# Reshaping a nanobody against a T9SS sorting domain

Our target was a T9SS type A sorting domain-containing protein from the Bacteroidota/Chlorobiota group.

Target sequence: MGEIPENYSIQQNYPNPFNPSTKFTFSLPEENKVVINVFNAMGELVKEIDKGILSHGYFEQDFEMGTESSGMYFCQVLCTNTISGRTKSLTIKMVLMK

Starting nanobody, numbered sequentially along the chain: QVQLVESGGGLVQPGGSLRLSCAASGFSISMADMGWYRQAPGKQRELVARFILGRTTLYADSVKGRFTISGDNAKNTVYLQMNSLKPEDTAVYYCNAQKVSIFGSDDEQDYWGQGTQVTVSS

A model of the two together, with the target as the first chain:
């Protein structure tokens, strides 16, 4: 495990398909404001998690979606560099199968 | 065509306030990552504030508590309320927009306004 990631990255969630809990990891090479958005298949936002400001490193995010319908979801980790203000979007597809 | 037009700059005394406006056309600010940057003479352009997808804010440490970024979707306009202004806030202020998609691109095209001068002096 490196202490400072070289790149922004996101790993596929596990388990996938999931019911109703899953997790994924992402990495930040530098300090970012991070918001996690979950969209349903129609592009509607169904969940938002404000992570605040995170330093460089590797992060694990747990999800529980027991109140949502079975189907496909997109999970977007939106990373905004706190110095440059540049935003990077890291997205994975998740399948809820109740 | 994407256009960003800044306004509201001017001369103000220390401790005063100004509100900058950035009127956007060619896209909806609710679907963009909007922001303000500033550049003082002889210095690099620096981040002031971001208004991410109309919901999430980020501020440079030097302006936290004094500046507030906000938006009005009906007018497709982003504002920077600047309070407790100091001489070191003197700069040209630029509006910036970055389009962000659900599927993400690392280097989405960004857009800049012409800038509006803010001068804080007695």
């Amino acid at each position: 495990m490196g202490e400072i990631p070289e790149n922004y990255s996101i790993q596929q969630n596990y388990p996938n398909p999931f019911n109703p809990s899953t997790k994924f990891t992402f990495s930040l090479p530098e300090e970012n404001k991070v918001v996690i958005n979950v969209f349903n298949a129609m592009g509607e936002l169904v969940k938002e998690i404000d992570k605040g400001i995170l330093s460089h490193g590797y992060f694990e995010q747990d999800f529980e979606m027991g109140t949502e319908s079975s189907g496909m979801y997109f999970c977007q980790v939106l990373c905004t560099n706190t110095i440059s203000g540049r935003t990077k979007s890291l997205t994975i597809k998740m399948v809820l199968m109740k | 065509q994407v256009q960003l037009v800044e306004s509201g700059g001017g001369l103000v005394q220390p401790g005063g306030s100004l509100r900058l406006s950035c009127a956007a056309s060619g896209f909806s600010i609710s679907m963009a990552d909007m922001g303000w940057y500033r550049q003082a003479p002889g210095k690099q352009r620096e981040l002031v504030a971001r208004f991410i997808l109309g919901r999430t804010t980020l501020y440079a440490d030097s302006v936290k508590g004094r500046f507030t970024i906000s938006g009005d979707n009906a007018k497709n306009t982003v504002y920077l309320q600047m309070n407790s202004l100091k001489p070191e806030d003197t700069a040209v202020y630029y509006c910036n927009a970055q389009k962000v998609s659900i599927f993400g691109s690392d280097d989405e095209q960004d857009y800049w306004g012409q800038g509006t001068q803010v001068t804080v002096s007695s």

Every structure and binding outcome here was estimated by computation, and none was measured.

## 1. Positions 50 and 101

We began with R to I at position 50 in CDR2 and S to A at position 101 in CDR3. The arginine had rested on target G85, and the serine's backbone had hydrogen-bonded to target Q76. Predicted affinity came out far behind the starting design, which remained the incumbent. No reliable pose emerged, leaving the cause unclear.

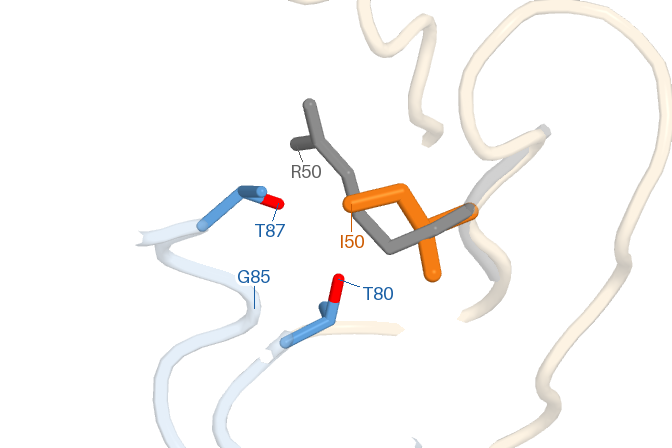
R to I at position 50, overlaid on the earlier pose near target T80, G85 and T87, with the old side chain gray, the new orange and target residues blue. Each close-up shows one of several predicted models, with close polar atoms joined by dashes; only those that persist from model to model count as bonds in the text.

## 2. Positions 33, 56 and 102

Next came D to V at position 33 in CDR1, T to A at 56 and I to S at 102. The aspartate had hydrogen-bonded to target T87, and the threonine had touched target K33 and V35. The isoleucine had covered target F39, its backbone bonding to T91.

In predicted binding, this was an improvement, and it became the incumbent. The valine packed against target T87, while both smaller replacements only grazed the target. Perhaps a nonpolar neighbor suited T87's methyl group, though no mutation was isolated.

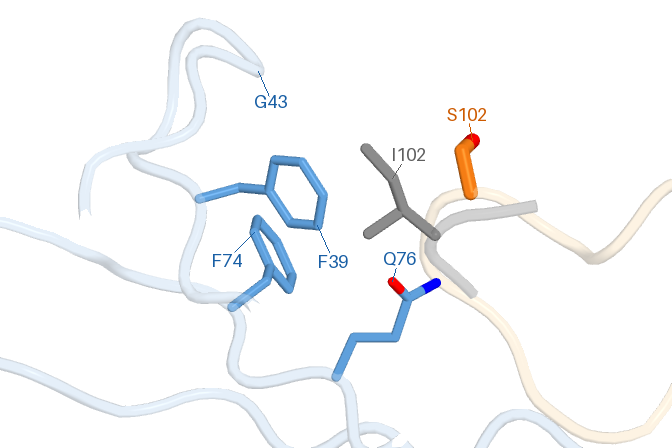
I to S at position 102, near target F39, G43, F74 and Q76.

## 3. Positions 55 and 100

Here we had R to M at position 55 and V to I at 100. The arginine had formed a salt bridge with target E48 and a hydrogen bond with N37; the valine had touched target T87.

The modelled interface bound worse, so the incumbent stayed. Isoleucine kept the T87 contact, and methionine lay against target V35 and E48. Losing the charge pair was the likelier cost.

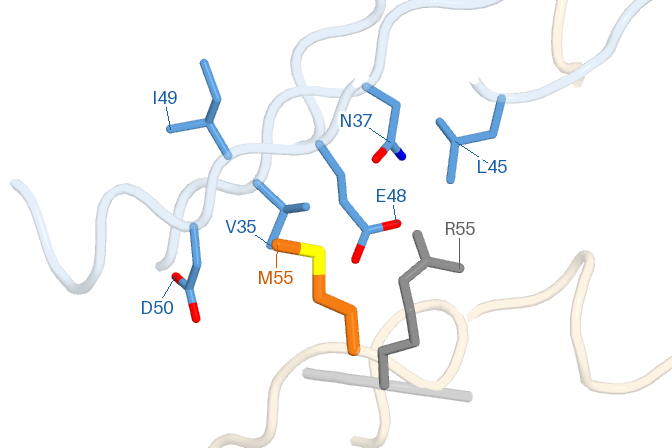
R to M at position 55, near target V35, N37 and E48.

## 4. Positions 52 and 104

Take I to P at position 52, which had leaned on target T80, with G to D at 104, which had brushed target S89. The prediction was a decline from the incumbent.

Proline met target L78, and aspartate still only brushed S89. Nearby, binder L53 lost target L78 and binder R55 lost its bond to target N37, suggesting that proline's rigid backbone disturbed CDR2.

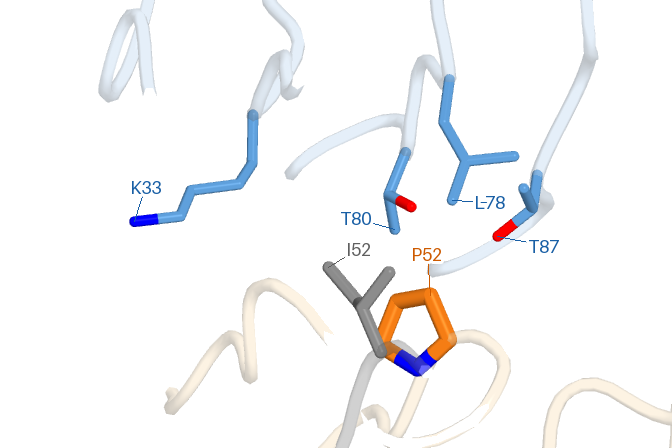
I to P at position 52, near target K33, L78 and T80.

## 5. Positions 53, 57 and 110

This design combined L to W at position 53, T to E at 57 and D to E at 110. On the target, the leucine had contacted L78, the threonine had skimmed K33, and the aspartate had paired with R86.

Carrying these, the binder was severely impaired in predicted binding, and we kept the incumbent. Without a trustworthy pose, we could not single out a cause.

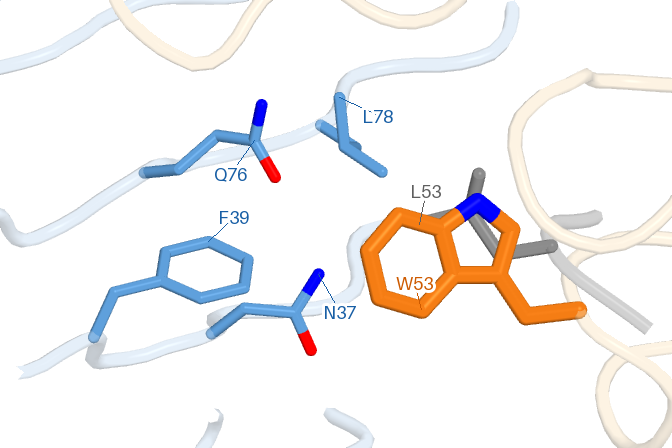
L to W at position 53, overlaid on the earlier pose near target F39, Q76 and L78.

## 6. Positions 58, 102 and 108

Now consider L to N at position 58, S to T at 102 and E to R at 108. The leucine had sat against target K33 and T82. The serine had lightly touched target F39 and Q76, and the glutamate target R86, T87 and K88.

These mutations greatly hindered computed binding and were dropped. The model found no dependable pose. Lost leucine packing could have contributed, as could an arginine near positive target residues.

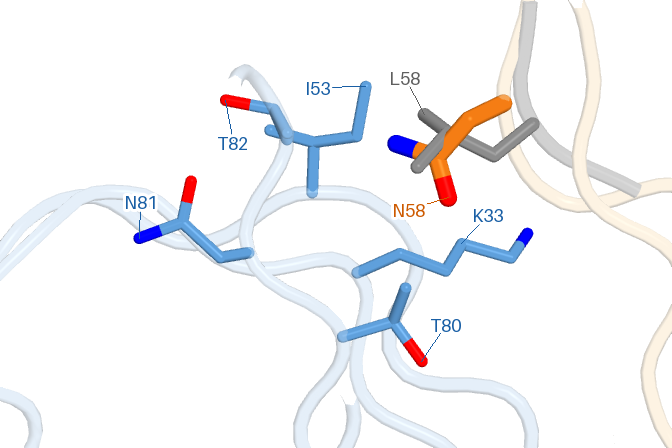
L to N at position 58, overlaid on the earlier pose near target K33, T80 and T82.

## 7. Positions 33 and 110

We then saw V to T at position 33, which had packed against target T87, and D to Q at 110, the salt-bridge partner of target R86. Predicted affinity came out behind the incumbent.

Threonine hydrogen-bonded to T87, but glutamine hardly reached R86. Binder D106 and E108 picked up salt bridges to target K88 and R86, respectively, apparently too little compensation for what the mutations removed.

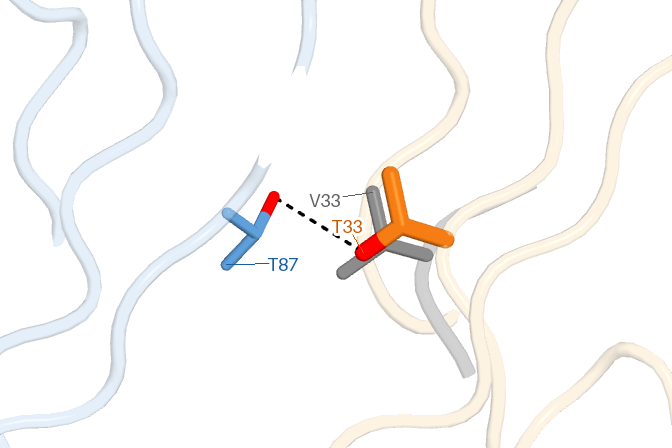
V to T at position 33, beside target T87.

## 8. Positions 52 and 55

I to P at position 52 returned, alongside R to F at 55. The isoleucine had contacted target T80, and the arginine target N37 and E48. In predicted binding, this was a large step backward from the incumbent.

Proline scarcely met T80, phenylalanine settled on target V35 and L78, and binder L53 again lost L78. Nonpolar packing seemed a poor substitute for the salt bridge, although proline shared the suspicion.

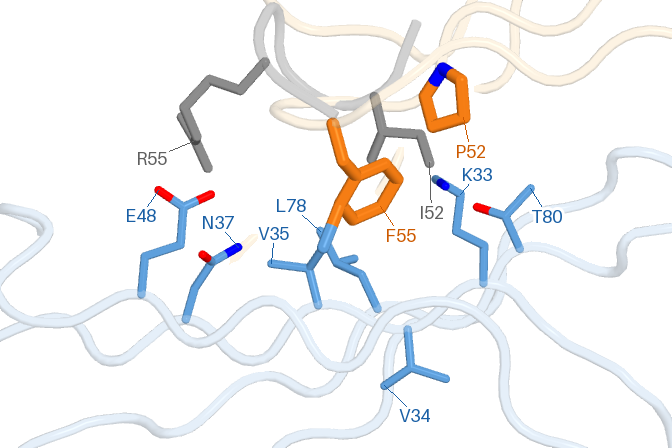
R to F at position 55 and I to P at 52, near target V35, E48, L78 and T80.

## 9. Positions 58, 106 and 110

The mutations here were L to S at position 58, D to Y at 106 and D to T at 110. The first site had touched target K33 and T82, the second had no lasting contact, and the third had paired with target R86.

The interface was predicted to bind far worse, leaving the incumbent in place. No credible pose formed; losing both leucine packing and a charge pair was one plausible explanation.

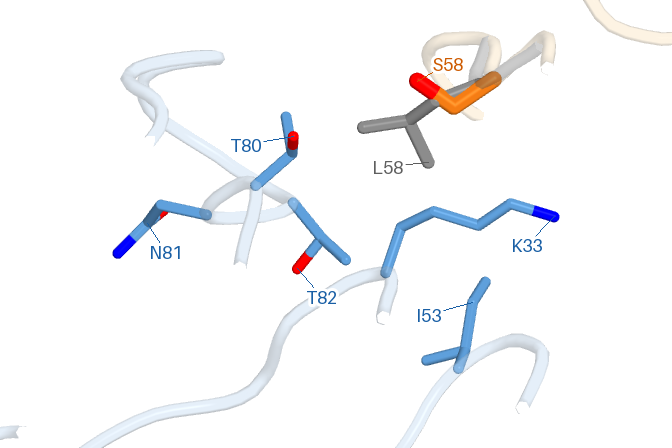
L to S at position 58, overlaid on the earlier pose near target K33, T80 and T82.

## 10. Positions 56 and 98

We came to A to Q at position 56 and Q to E at 98 in CDR3. The alanine had grazed target K33, V35 and D50; the glutamine had touched target T87 and bonded to its backbone. The prediction was an improvement, giving us a new incumbent.

The new glutamine packed against target V35 and D50. The glutamate kept the backbone bond, added a hydrogen bond to T87's side chain and formed a salt bridge with target R86. A similar shape with a complementary charge probably helped.

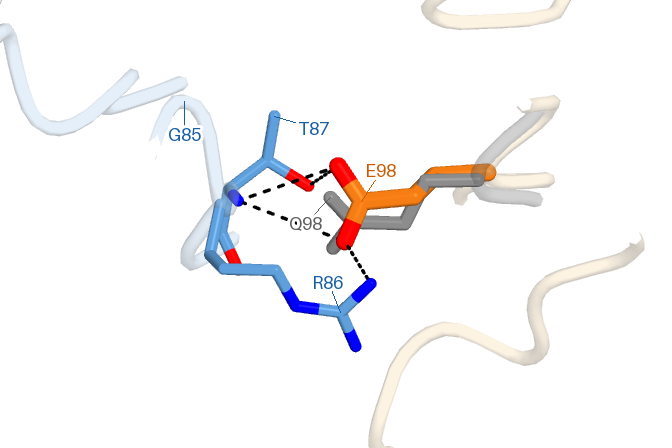
Q to E at position 98, near target G85, R86 and T87.

## 11. Positions 33, 98 and 100

Next were V to S at position 33, E to T at 98 and V to Y at 100. On the target, these sites had engaged T87, the R86–T87 pair and L78, respectively. This binder was heavily impaired in predicted binding, and the incumbent stood.

Serine and threonine made only faint contact with T87, while tyrosine reached both L78 and T87. Dismantling the glutamate's polar network probably mattered, so tyrosine could not be judged alone.

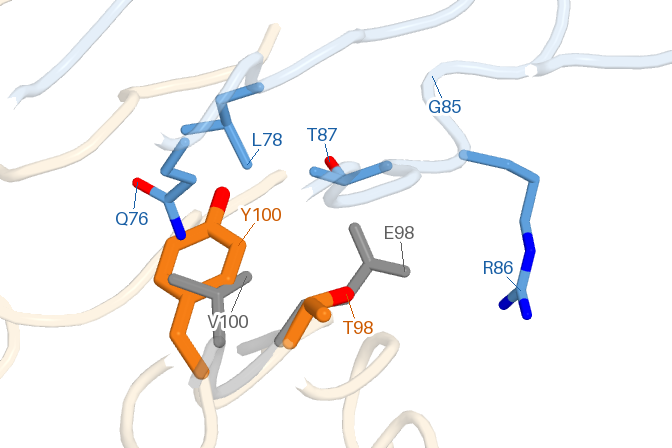
V to Y at position 100 and E to T at 98, near target L78, R86 and T87.

## 12. Positions 53 and 100

Now take L to Y at position 53 and V to F at 100, where both old residues had contacted target L78. The pair helped computed binding and became the incumbent.

Tyrosine retained L78 while packing against and hydrogen-bonding to target Q76. Phenylalanine spread over target T87 and S89, and binder M31 gained target F39. Broad rings plausibly covered these strands better, despite some packing lost elsewhere and binder R50 nearing the like-charged target R86.

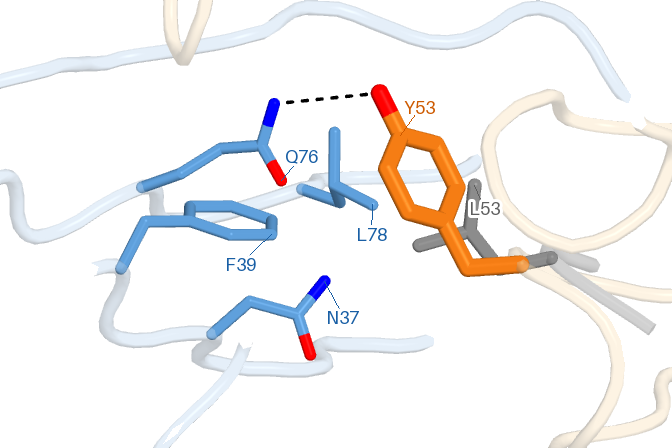
L to Y at position 53, near target F39, Q76 and L78.

## 13. Positions 57 and 106

This design carried T to Y at position 57 and D to Y at 106, sites that had only skimmed target K33 and S89, respectively. Its predicted affinity came out far behind the incumbent.

Binder Y57 still only skimmed K33, and Y106 found no stable partner. The contacts did not explain so large a drop.

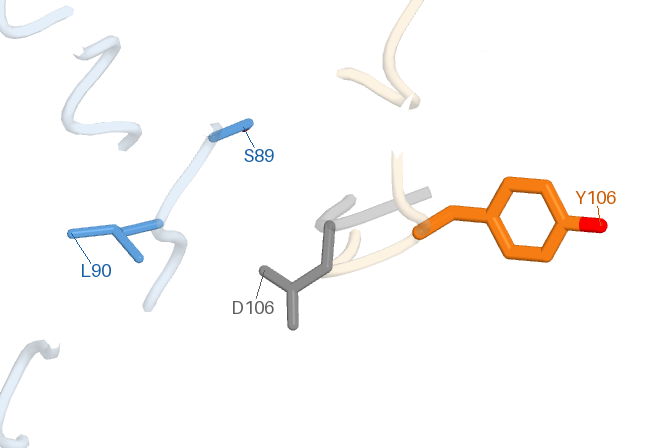
D to Y at position 106, near target S89 and L90.

## 14. Positions 100 and 105

Then came F to S at position 100 and S to D at 105. The ring had covered target T87 and S89, while the serine had brushed target S89 and T91. For predicted binding, this was a step backward from the incumbent.

Aspartate gained target L90 and a bond to T91's backbone, but the new serine had no persistent contact. Losing the ring probably outweighed those gains.

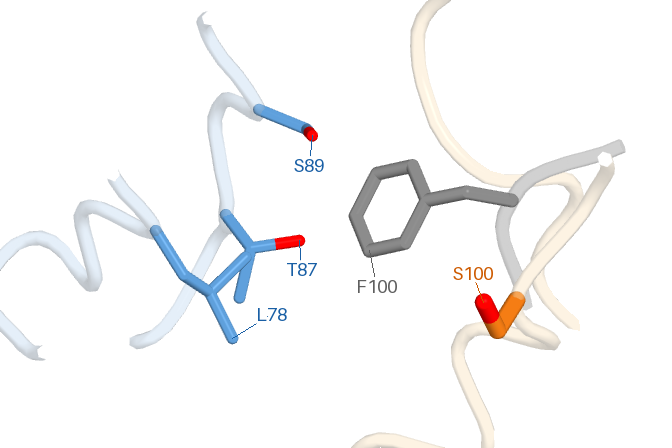
F to S at position 100, near target L78, T87 and S89.

## 15. Positions 53 and 103

Here were Y to W at position 53, which had engaged target Q76 and L78, and F to M at 103, which had rested on target G43. The modelled interface bound worse, and the incumbent remained.

Methionine contacted target F74. Tryptophan covered target F39, Q76 and L78 without the hydrogen bond to Q76, and binder M31 lost F39. Tyrosine's hydroxyl may have been worth more than extra bulk.

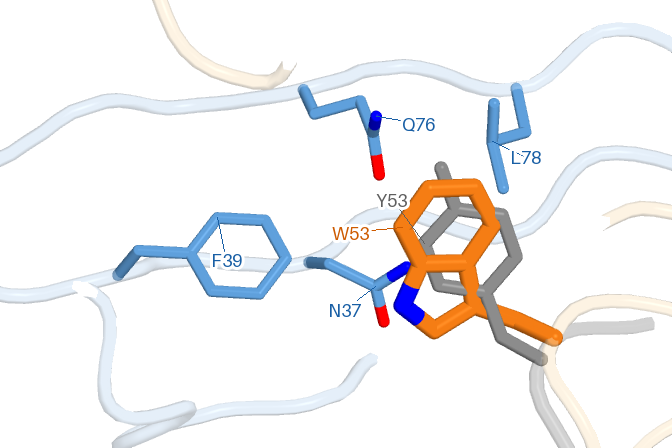
Y to W at position 53, near target F39, Q76 and L78.

## 16. Positions 56 and 108

Consider Q to A at position 56 with E to A at 108. The glutamine had touched target V35 and D50 and hydrogen-bonded to E48; the glutamate had paired with target R86. The prediction was an improvement, and this became the incumbent.

Binder A56 only grazed the target, A108 had no lasting contact, and F100 gained target L78. The contacts explained little, though binder E98 and D110 still paired with R86, perhaps making another acid redundant.

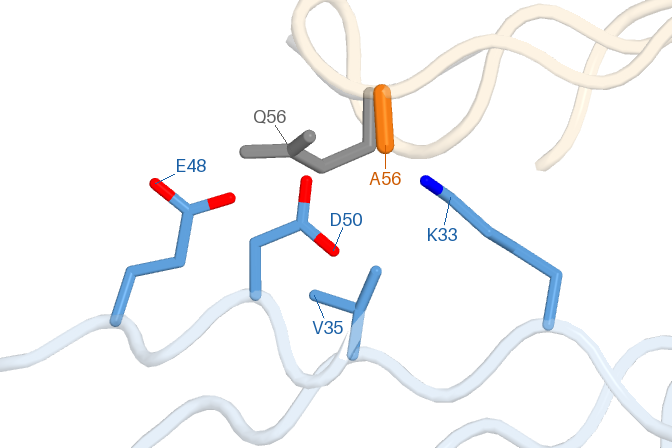
Q to A at position 56, near target V35, E48 and D50.

## 17. Positions 100 and 104

We turned to F to L at position 100 and G to N at 104. The ring had spanned target L78, T87 and S89, and the glycine's backbone had bonded to target T91. This binder was impaired in predicted binding, so we kept the incumbent.

Leucine held only T87, and asparagine merely brushed S89 and T91. Reduced coverage or lost backbone flexibility could each have been responsible.

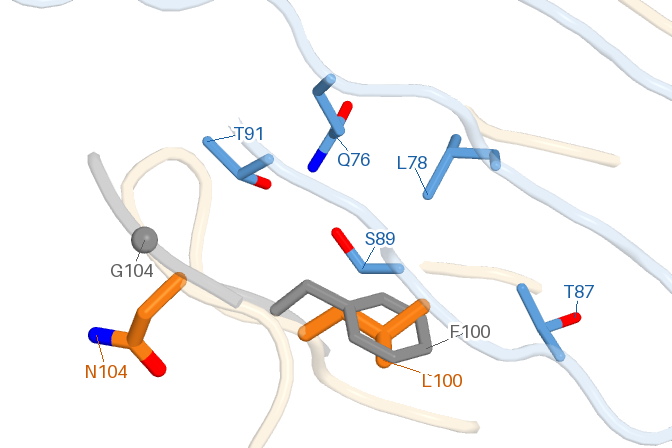
F to L at position 100 and G to N at 104, near target L78, T87, S89 and T91.

## 18. Positions 102 and 105

This design had S to M at position 102, which had touched target F39, and S to H at 105, which had bonded to target T91's backbone. The pair was roughly neutral for predicted binding, and the incumbent stayed.

Both contacts survived, with methionine adding target G43 and histidine adding target L90. These sites seemed to accept larger residues without profiting.

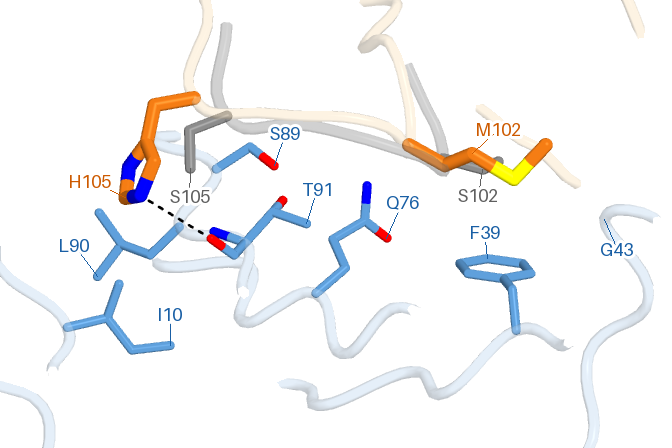
S to M at position 102 and S to H at 105, near target F39, G43, L90 and T91.

## What the target wanted

Design 16 was the best overall, with a confidently modelled interface and far better predicted binding than the start. It carried the new residues V33, Y53, A56, E98, F100, S102 and A108.

Its sequence: QVQLVESGGGLVQPGGSLRLSCAASGFSISMAVMGWYRQAPGKQRELVARFIYGRATLYADSVKGRFTISGDNAKNTVYLQMNSLKPEDTAVYYCNAEKFSSFGSDDAQDYWGQGTQVTVSS

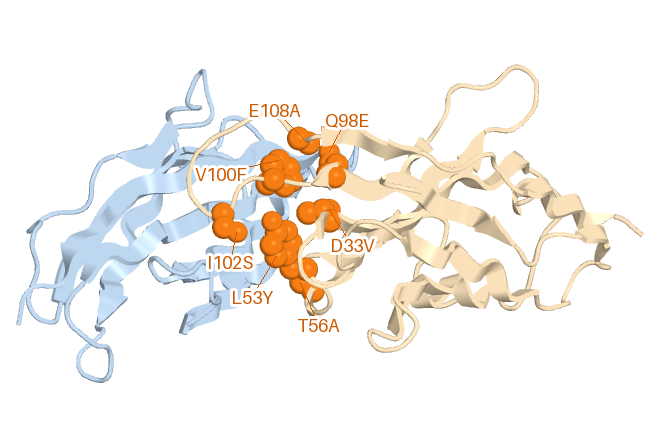
The final complex, with the target pale blue, the binder pale orange and side chains differing from the start as orange spheres.

Remembering that mutations always came in groups, we saw the predictions favor matched charges: binder E98 and D110 facing target R86, and binder R55 facing target E48. They favored aromatic cover across the strands, with binder Y53 on target Q76 and L78, and binder F100 on target L78, T87 and S89. Nonpolar binder V33, I52 and L58 supplied further packing, while the backbone at binder S101 and G104 bonded to target Q76 and T91.

The predictions disfavored designs with proline at binder position 52, small polar residues at 58, tyrosine at 106, a smaller side chain replacing F100, or loss of those matched charges. Extra contacts alone were no guarantee, and alanine sufficed at binder positions 56 and 108.